Interviewer: The target is an SCP2 domain-containing protein from Pseudonocardiaceae, with this sequence: MLEALRSADLGQVEPRQFARIIAGASKAQLDTVVADRELREKVLGEIFRRMSAHLRPERAAELDAVVRWRLTGGADADGYDRFETVIRNGECAVSREPREKPRVTITVAPVDFFKLITHQATPAVMFVTGRLKVKGDLAFAAGLIGYFDLPKP

The starting binder is a nanobody of 119 residues: QVQLQESGGGLVQAGGSLRLSCAASGYPVRLLIMAWYRQAPGKEREFVAAIVPNGDTEYADSVKGRFTISRDNAKNTVYLQMNSLKPEDTAVYYCAAVRTVRGEMSQYWGQGTQVTVSS

Folding the sequences together gives this model.
């Protein structure tokens, strides 16, 4: 598992296989990934790249939103890794630079984020348990993952 | 509108047990995420336990093994069984419900019930 995540060809891993690698990893293995600064950045970057590439255009055709993701335990000055998904005109782009006011800001630990994108937990349950913090448009956040065609493991 | 009424709070000795009830009206609890939160004086409200429509449960680490959330769909009521109580469990306990429809969330709260655990 970890060697696949360290591979220079991570971006070429088949989508369902990528989801299986993440979903099949133990908590200890995922903790190792998130503790390694360079590996963490590589894996998170690839996840957001895949999310942006797999926006469901028919569901997002009328959507104009900036989503700010704050992954805890990061290296930014405030202790996060920040990713912005900019959804506009049926397309999604990933930004690391804050240029617009987000419709919603979502704060989540990377291991919980992995569960979310591999369908091992739902946004509503994560919100209730405090594992997902939402500032801004709560209703939008609840349906957010459904705008992306993310394979089940 | 979902309305929630907690009951069953009170004073209890450390090591004792207490059962909280949350009676719901306006919507079936079977279709809601039902949760308990608590807030001690001077602290932020924290998650305690939840039960989801499919029956799965979640617990805060601080209460795992001591507290049990359960649901009686016929009475439209959710319970929190609290065993092996500690002084740090002292708080106002709130019942909450989350309804998710077409990707939207609505959250509803009860008024709270006081639980006091004496040493």
């Amino acid at each position: 598992m970890l060697e696949a995540l360290r591979s220079a060809d991570l971006g070429q891993v088949e989508p369902r296989q990528f989801a299986r690698i993440i979903a099949g990893a133990s908590k200890a293995q995922l903790d190792t990934v998130v503790a390694d600064r360079e590996l963490r950045e590589k894996v998170l970057g690839e996840i957001f790249r895949r999310m942006s590439a797999h926006l469901r255009p028919e569901r997002a055709a009328e959507l104009d939103a900036v989503v700010r993701w704050r992954l805890t335990g990061g290296a930014d000055a405030d202790g996060y890794d920040r990713f912005e998904t900019v959804i506009r005109n049926g397309e999604c782009a990933v930004s690391r630079e804050p240029r617009e006011k987000p419709r919603v800001t979502i704060t989540v630990a990377p291991v919980d984020f992995f569960k979310l994108i591999t369908h091992q937990a739902t946004p509503a349950v994560m919100f209730v348990t405090g594992r997902l913090k939402v500032k801004g448009d709560l209703a939008f956040a609840a349906g957010l993952i459904g705008y992306f065609d993310l394979p089940k493991p | 509108q979902v309305q929630l009424q907690e009951s069953g709070g009170g004073l209890v000795q450390a090591g004792g047990s207490l059962r909280l009830s949350c009676a719901a009206s306006g919507y079936p609890v079977r279709l809601l995420i039902m949760a308990w939160y608590r807030q001690a004086p001077g602290k932020e409200r924290e998650f305690v336990a939840a039960i989801v429509p499919n029956g799965d449960t979640e617990y805060a680490d601080s209460v795992k093994g001591r507290f049990t959330i359960s649901r009686d769909n016929a009475k439209n009521t959710v319970y929190l069984q609290m065993n092996s109580l500690k002084p740090e469990d002292t708080a106002v306990y709130y019942c909450a419900a989350v309804r998710t429809v077409r990707g939207e969330m609505s959250q509803y709260w009860g008024q709270g019930t006081q639980v006091t655990v004496s040493s």

With residues numbered sequentially along each chain, rather than by an antibody scheme, where do the two meet?

Designer: At a largely helical, nonpolar site. Target residues A124, V125, V128 and T129 face the binder's I33 in CDR1, E58 in CDR2, V98 in CDR3, and framework residues Y37 and F47. Further along CDR3, G103, E104, M105 and Q107 extend the contact over target F127, L138, A139, A142 and G143. All structures and binding effects here are computed estimates, untested by experiment.

Interviewer: I only have budget for changes that improve binding. With the starting binder as our baseline, does I to A at position 33 qualify?

Designer: It doesn't; predicted binding goes down. The binder's I33 rests against target A124, V125 and V128, and with alanine there is no reliably modeled complex. A lone methyl group probably cannot reach across that nonpolar patch.

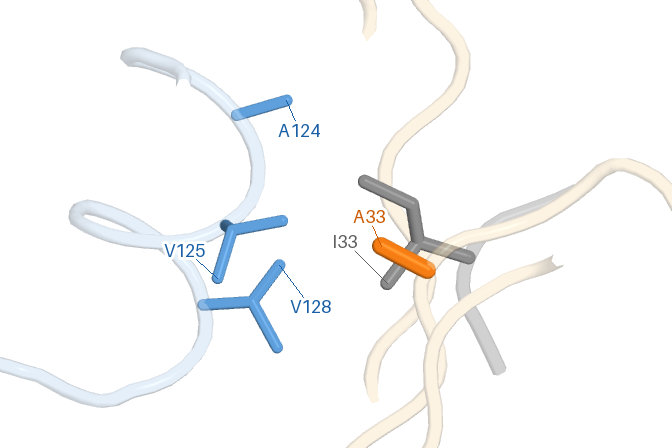
I to A at position 33, with the old side chain gray, the new one orange, and target A124, V125 and V128 blue. Each close-up shows one of several predicted models, with close polar atoms joined by dashes; the text counts only contacts that most of the models share.

Interviewer: Does V to M at position 98 enhance binding?

Designer: No, it is predicted to reduce it. The binder's V98 sits against target V128, while the methionine candidate has no dependable placement. A short, branched side chain may fit here more easily than a long, flexible one.

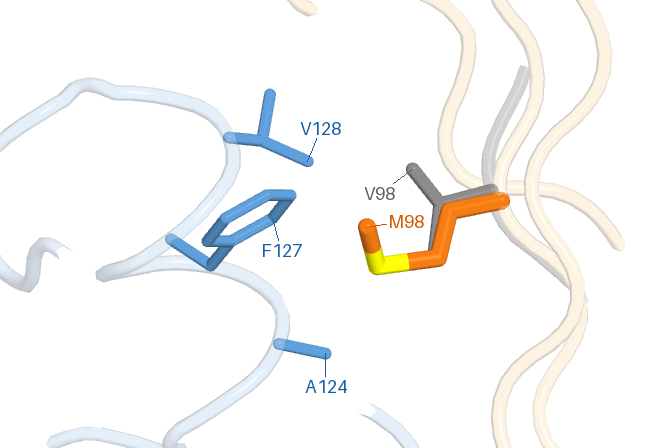
V to M at position 98, with target A124, F127 and V128.

Interviewer: Does I to P at position 33 reduce affinity?

Designer: Yes, predicted affinity falls sharply. Isoleucine's packing against target A124, V125 and V128 gives way to an uncertain binding arrangement. Proline, like alanine, lacks isoleucine's reach, and it also constrains the backbone and removes an amide hydrogen, which may explain the larger loss.

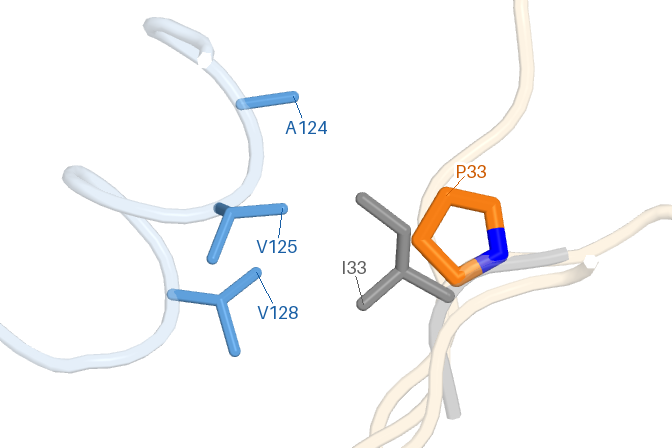
I to P at position 33, overlaid on the baseline pose, with target A124, V125 and V128.

Interviewer: Would Q to M at position 107 earn a place in my budget?

Designer: No, modeled binding goes down. The binder's Q107 lies against target F127. Methionine ordinarily suits an aromatic neighbor, but this candidate cannot be positioned with confidence, so the contacts leave the loss unexplained.

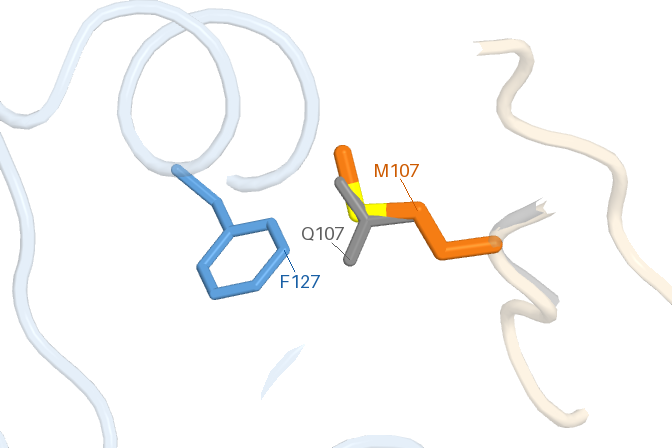
Q to M at position 107, overlaid on the baseline pose, with target F127.

Interviewer: Is binding enhanced by T to V at position 100?

Designer: Yes, in the prediction, and this candidate becomes the baseline. This CDR3 residue only grazes target A124 before and after, so no new contact accounts for the gain. Valine replaces threonine's hydroxyl with a methyl, which might suit the nonpolar surroundings or help the loop hold its shape.

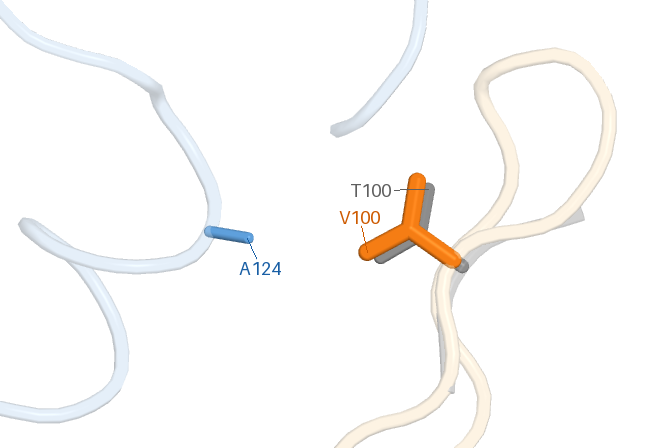
T to V at position 100, with target A124.

Interviewer: Does A to F at position 35 lower affinity?

Designer: Yes, the computed drop is large. The binder's A35, in CDR1, just brushes target V128, and phenylalanine leaves no trustworthy picture of the complex. A light contact need not mean spare room: the ring probably crowds the target or neighboring binder residues.

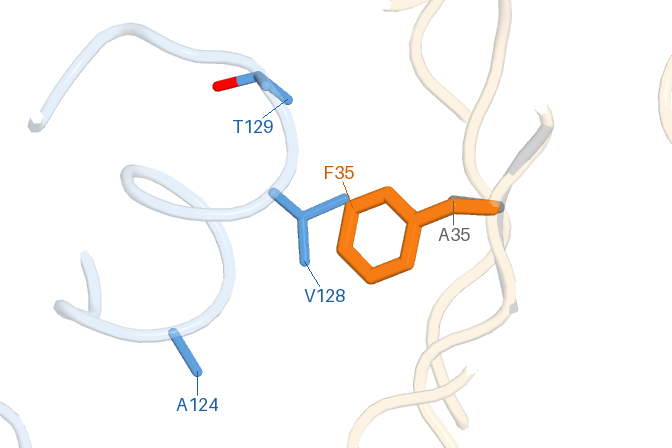
A to F at position 35, overlaid on the baseline pose, with target A124, V128 and T129.

Interviewer: Does G to Y at position 103 qualify as an improvement?

Designer: It doesn't; predicted binding is about flat, so glycine stays. The binder's G103 makes a backbone-to-backbone hydrogen bond with target G143. Tyrosine packs against that residue instead, and the new contact may roughly offset the lost bond.

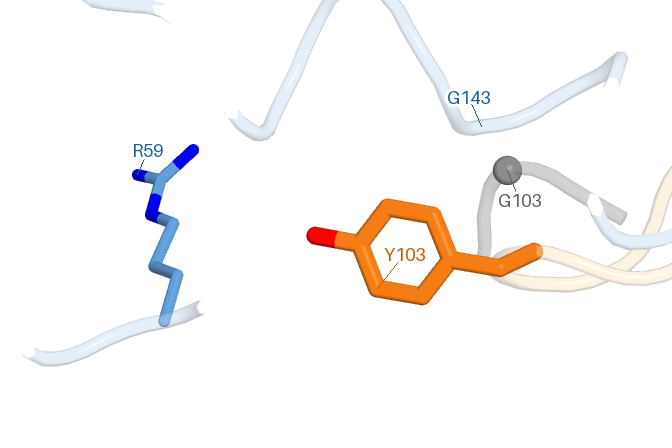
G to Y at binder position 103, with target R59 and G143.

Interviewer: Take G to P at position 103 together with E to R at position 104. Does the pair enhance binding?

Designer: Yes, it is predicted to, and both changes enter the baseline. Proline retains the backbone hydrogen bond to target G143, and arginine lies against target A139 as glutamate does. The binder's R104 also comes close to the target's own R103, a pairing of positive charges that would normally be unfavorable. These contacts don't explain the gain, and this candidate alone cannot assign it to either change.

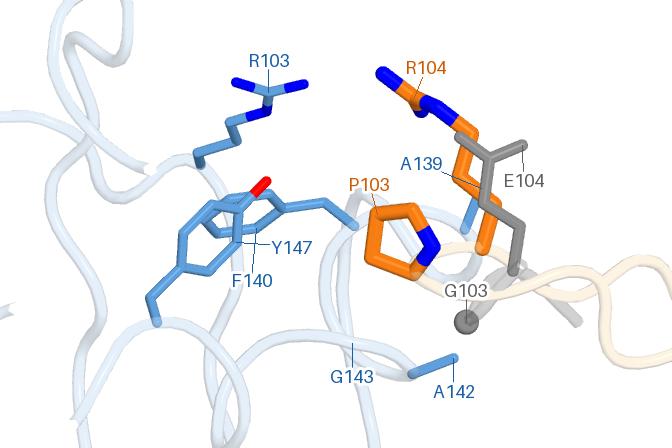
G to P at binder position 103 and E to R at position 104, with target R103, A139, F140, A142, G143 and Y147.

Interviewer: Does going back, P to G at position 103, reduce affinity?

Designer: No, it raises predicted affinity and gives us a new baseline. The backbone bond to target G143 persists, and glycine may let the loop make it with less strain. This candidate differs from the baseline before the paired changes only by binder R104, so that earlier gain appears to belong to arginine.

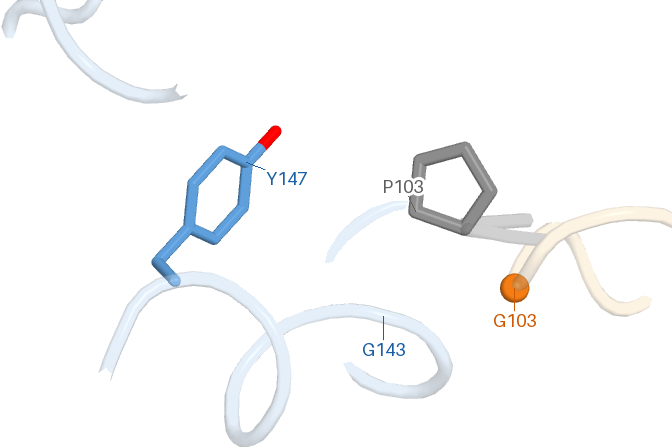
P to G at binder position 103, with target G143 and Y147.

Interviewer: Is M to K at position 105 worth paying for?

Designer: No, expected binding falls steeply. The binder's M105 nestles among target A124, F127, L138 and A142, whereas the lysine candidate finds no convincing fit. Lysine is similarly long and flexible, but burying its charge among nonpolar residues probably costs too much.

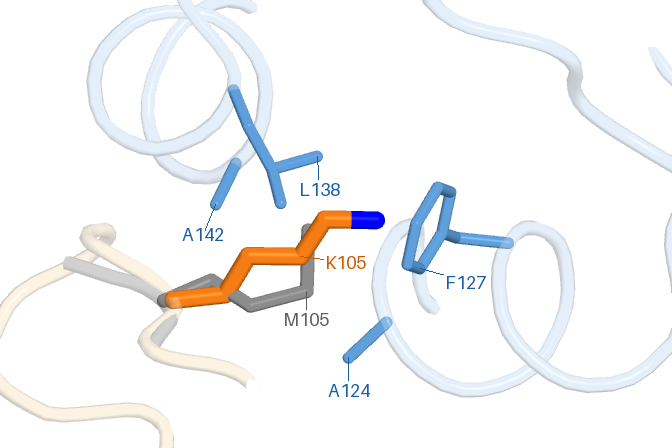
M to K at position 105, overlaid on the baseline pose, with target A124, F127, L138 and A142.

Interviewer: Do E to Y at position 58 and Q to L at position 107 together enhance binding?

Designer: No, modeled binding is essentially unaltered, and neither is kept. Tyrosine preserves glutamate's contact with target T129 and adds V125. Leucine preserves glutamine's contact with target F127 and adds L138. Touching more of the target does not necessarily make a better design.

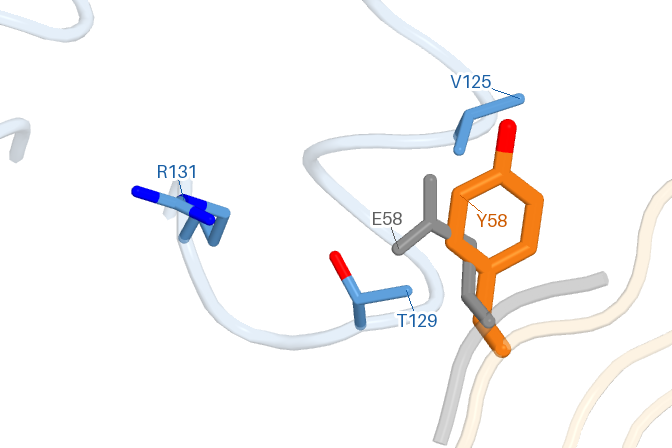
E to Y at position 58, with target V125, T129 and R131.

Interviewer: Does E to T at position 58, combined with M to W at position 105, reduce affinity?

Designer: Yes, by a wide margin in the prediction. Threonine still meets target T129, and tryptophan keeps methionine's partners while also reaching target P123. I suspect the bulky, rigid ring fits poorly where methionine can bend, but neither change is isolated here.

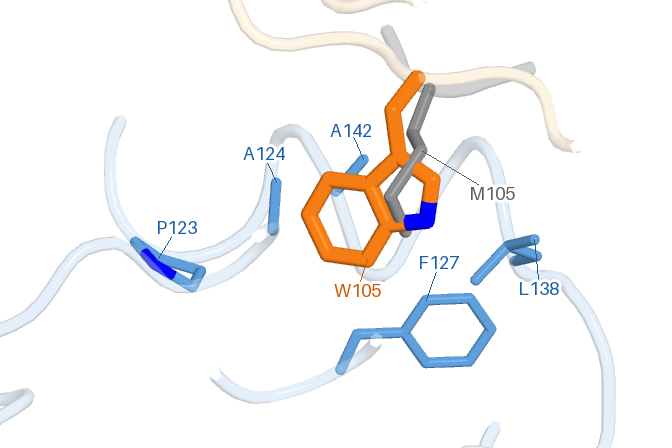
M to W at position 105, with target P123, A124, F127, L138 and A142.

Interviewer: Does E to N at position 58 make the cut for my budget?

Designer: It doesn't; computed binding stays about level, so the baseline stands. Asparagine touches target T129 as glutamate does, suggesting that this contact needs no negative charge. Elsewhere, binder R104 lies against target A139 and near target R103, contacts absent from the current baseline's model, with no evident net benefit.

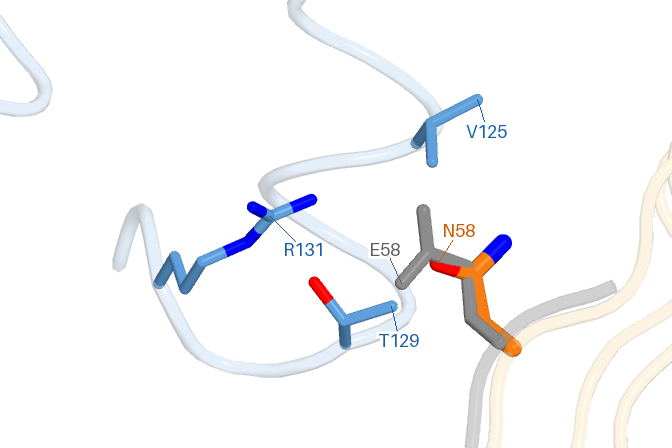
E to N at position 58, with target V125, T129 and R131.

Interviewer: Does E to Y at position 58 enhance binding on its own?

Designer: No, predicted binding is much the same, and glutamate stays. Tyrosine again extends the contact from target T129 to V125. Since the outcome is similar with or without leucine at binder position 107, that leucine also looks roughly neutral.

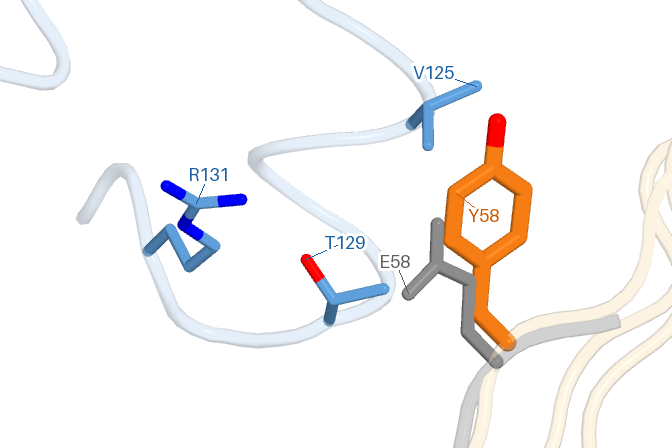
E to Y at position 58, with target V125, T129 and R131.

Interviewer: Does A to S at position 50 cost any affinity?

Designer: No, it leaves expected affinity about where it is, and the change is not adopted. This CDR2 alanine skims target V128, while serine lightly touches T129 as well. Elsewhere, binder M105 gains a backbone hydrogen bond with target A139, and binder R104 approaches the like-charged target R103. Those effects may cancel, or each may simply be small.

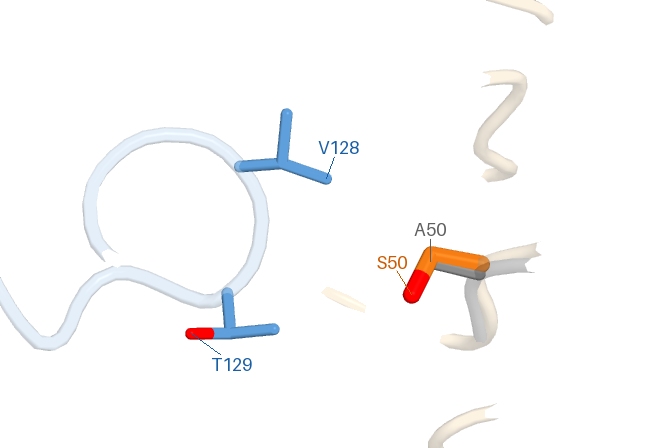
A to S at position 50, with target V128 and T129.

Interviewer: Which candidate ranks best overall?

Designer: The one carrying T to V at position 100 and E to R at position 104, with glycine at position 103. Its predicted binding is far better than the starting design's, although confidence in the modeled interface is moderate.

Its sequence is: QVQLQESGGGLVQAGGSLRLSCAASGYPVRLLIMAWYRQAPGKEREFVAAIVPNGDTEYADSVKGRFTISRDNAKNTVYLQMNSLKPEDTAVYYCAAVRVVRGRMSQYWGQGTQVTVSS

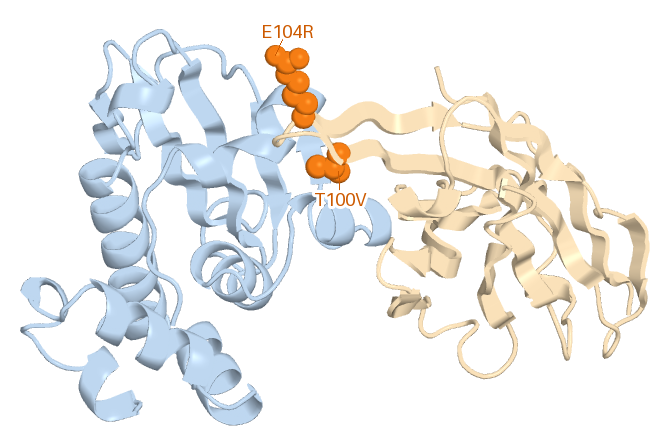
The whole final complex, with the target pale blue, the binder pale orange, and the side chains that differ from the start as orange spheres.

Interviewer: So what does this target want from a binder?

Designer: The predictions favor closely fitted nonpolar side chains around target V128. The binder supplies branched I33 and V98 and aromatic Y37 and F47, with Y37 also hydrogen bonding to the target backbone, though no candidate varies those aromatics. Alongside them, flexible, uncharged M105 fills the patch formed by target A124, F127, L138 and A142.

In the binder's CDR3, the predictions also favor glycine at 103, with its backbone bond to target G143, and valine at 100 and arginine at 104, whose benefits the contacts don't explain. Position 58 accepts glutamate, asparagine or tyrosine, and position 50 alanine or serine. Position 107 takes glutamine and apparently leucine, but fares worse with methionine.

They argue against alanine or proline at 33, phenylalanine at 35, methionine at 98, and lysine or probably tryptophan at 105. On this surface, the right size and shape seem to matter more than added contact.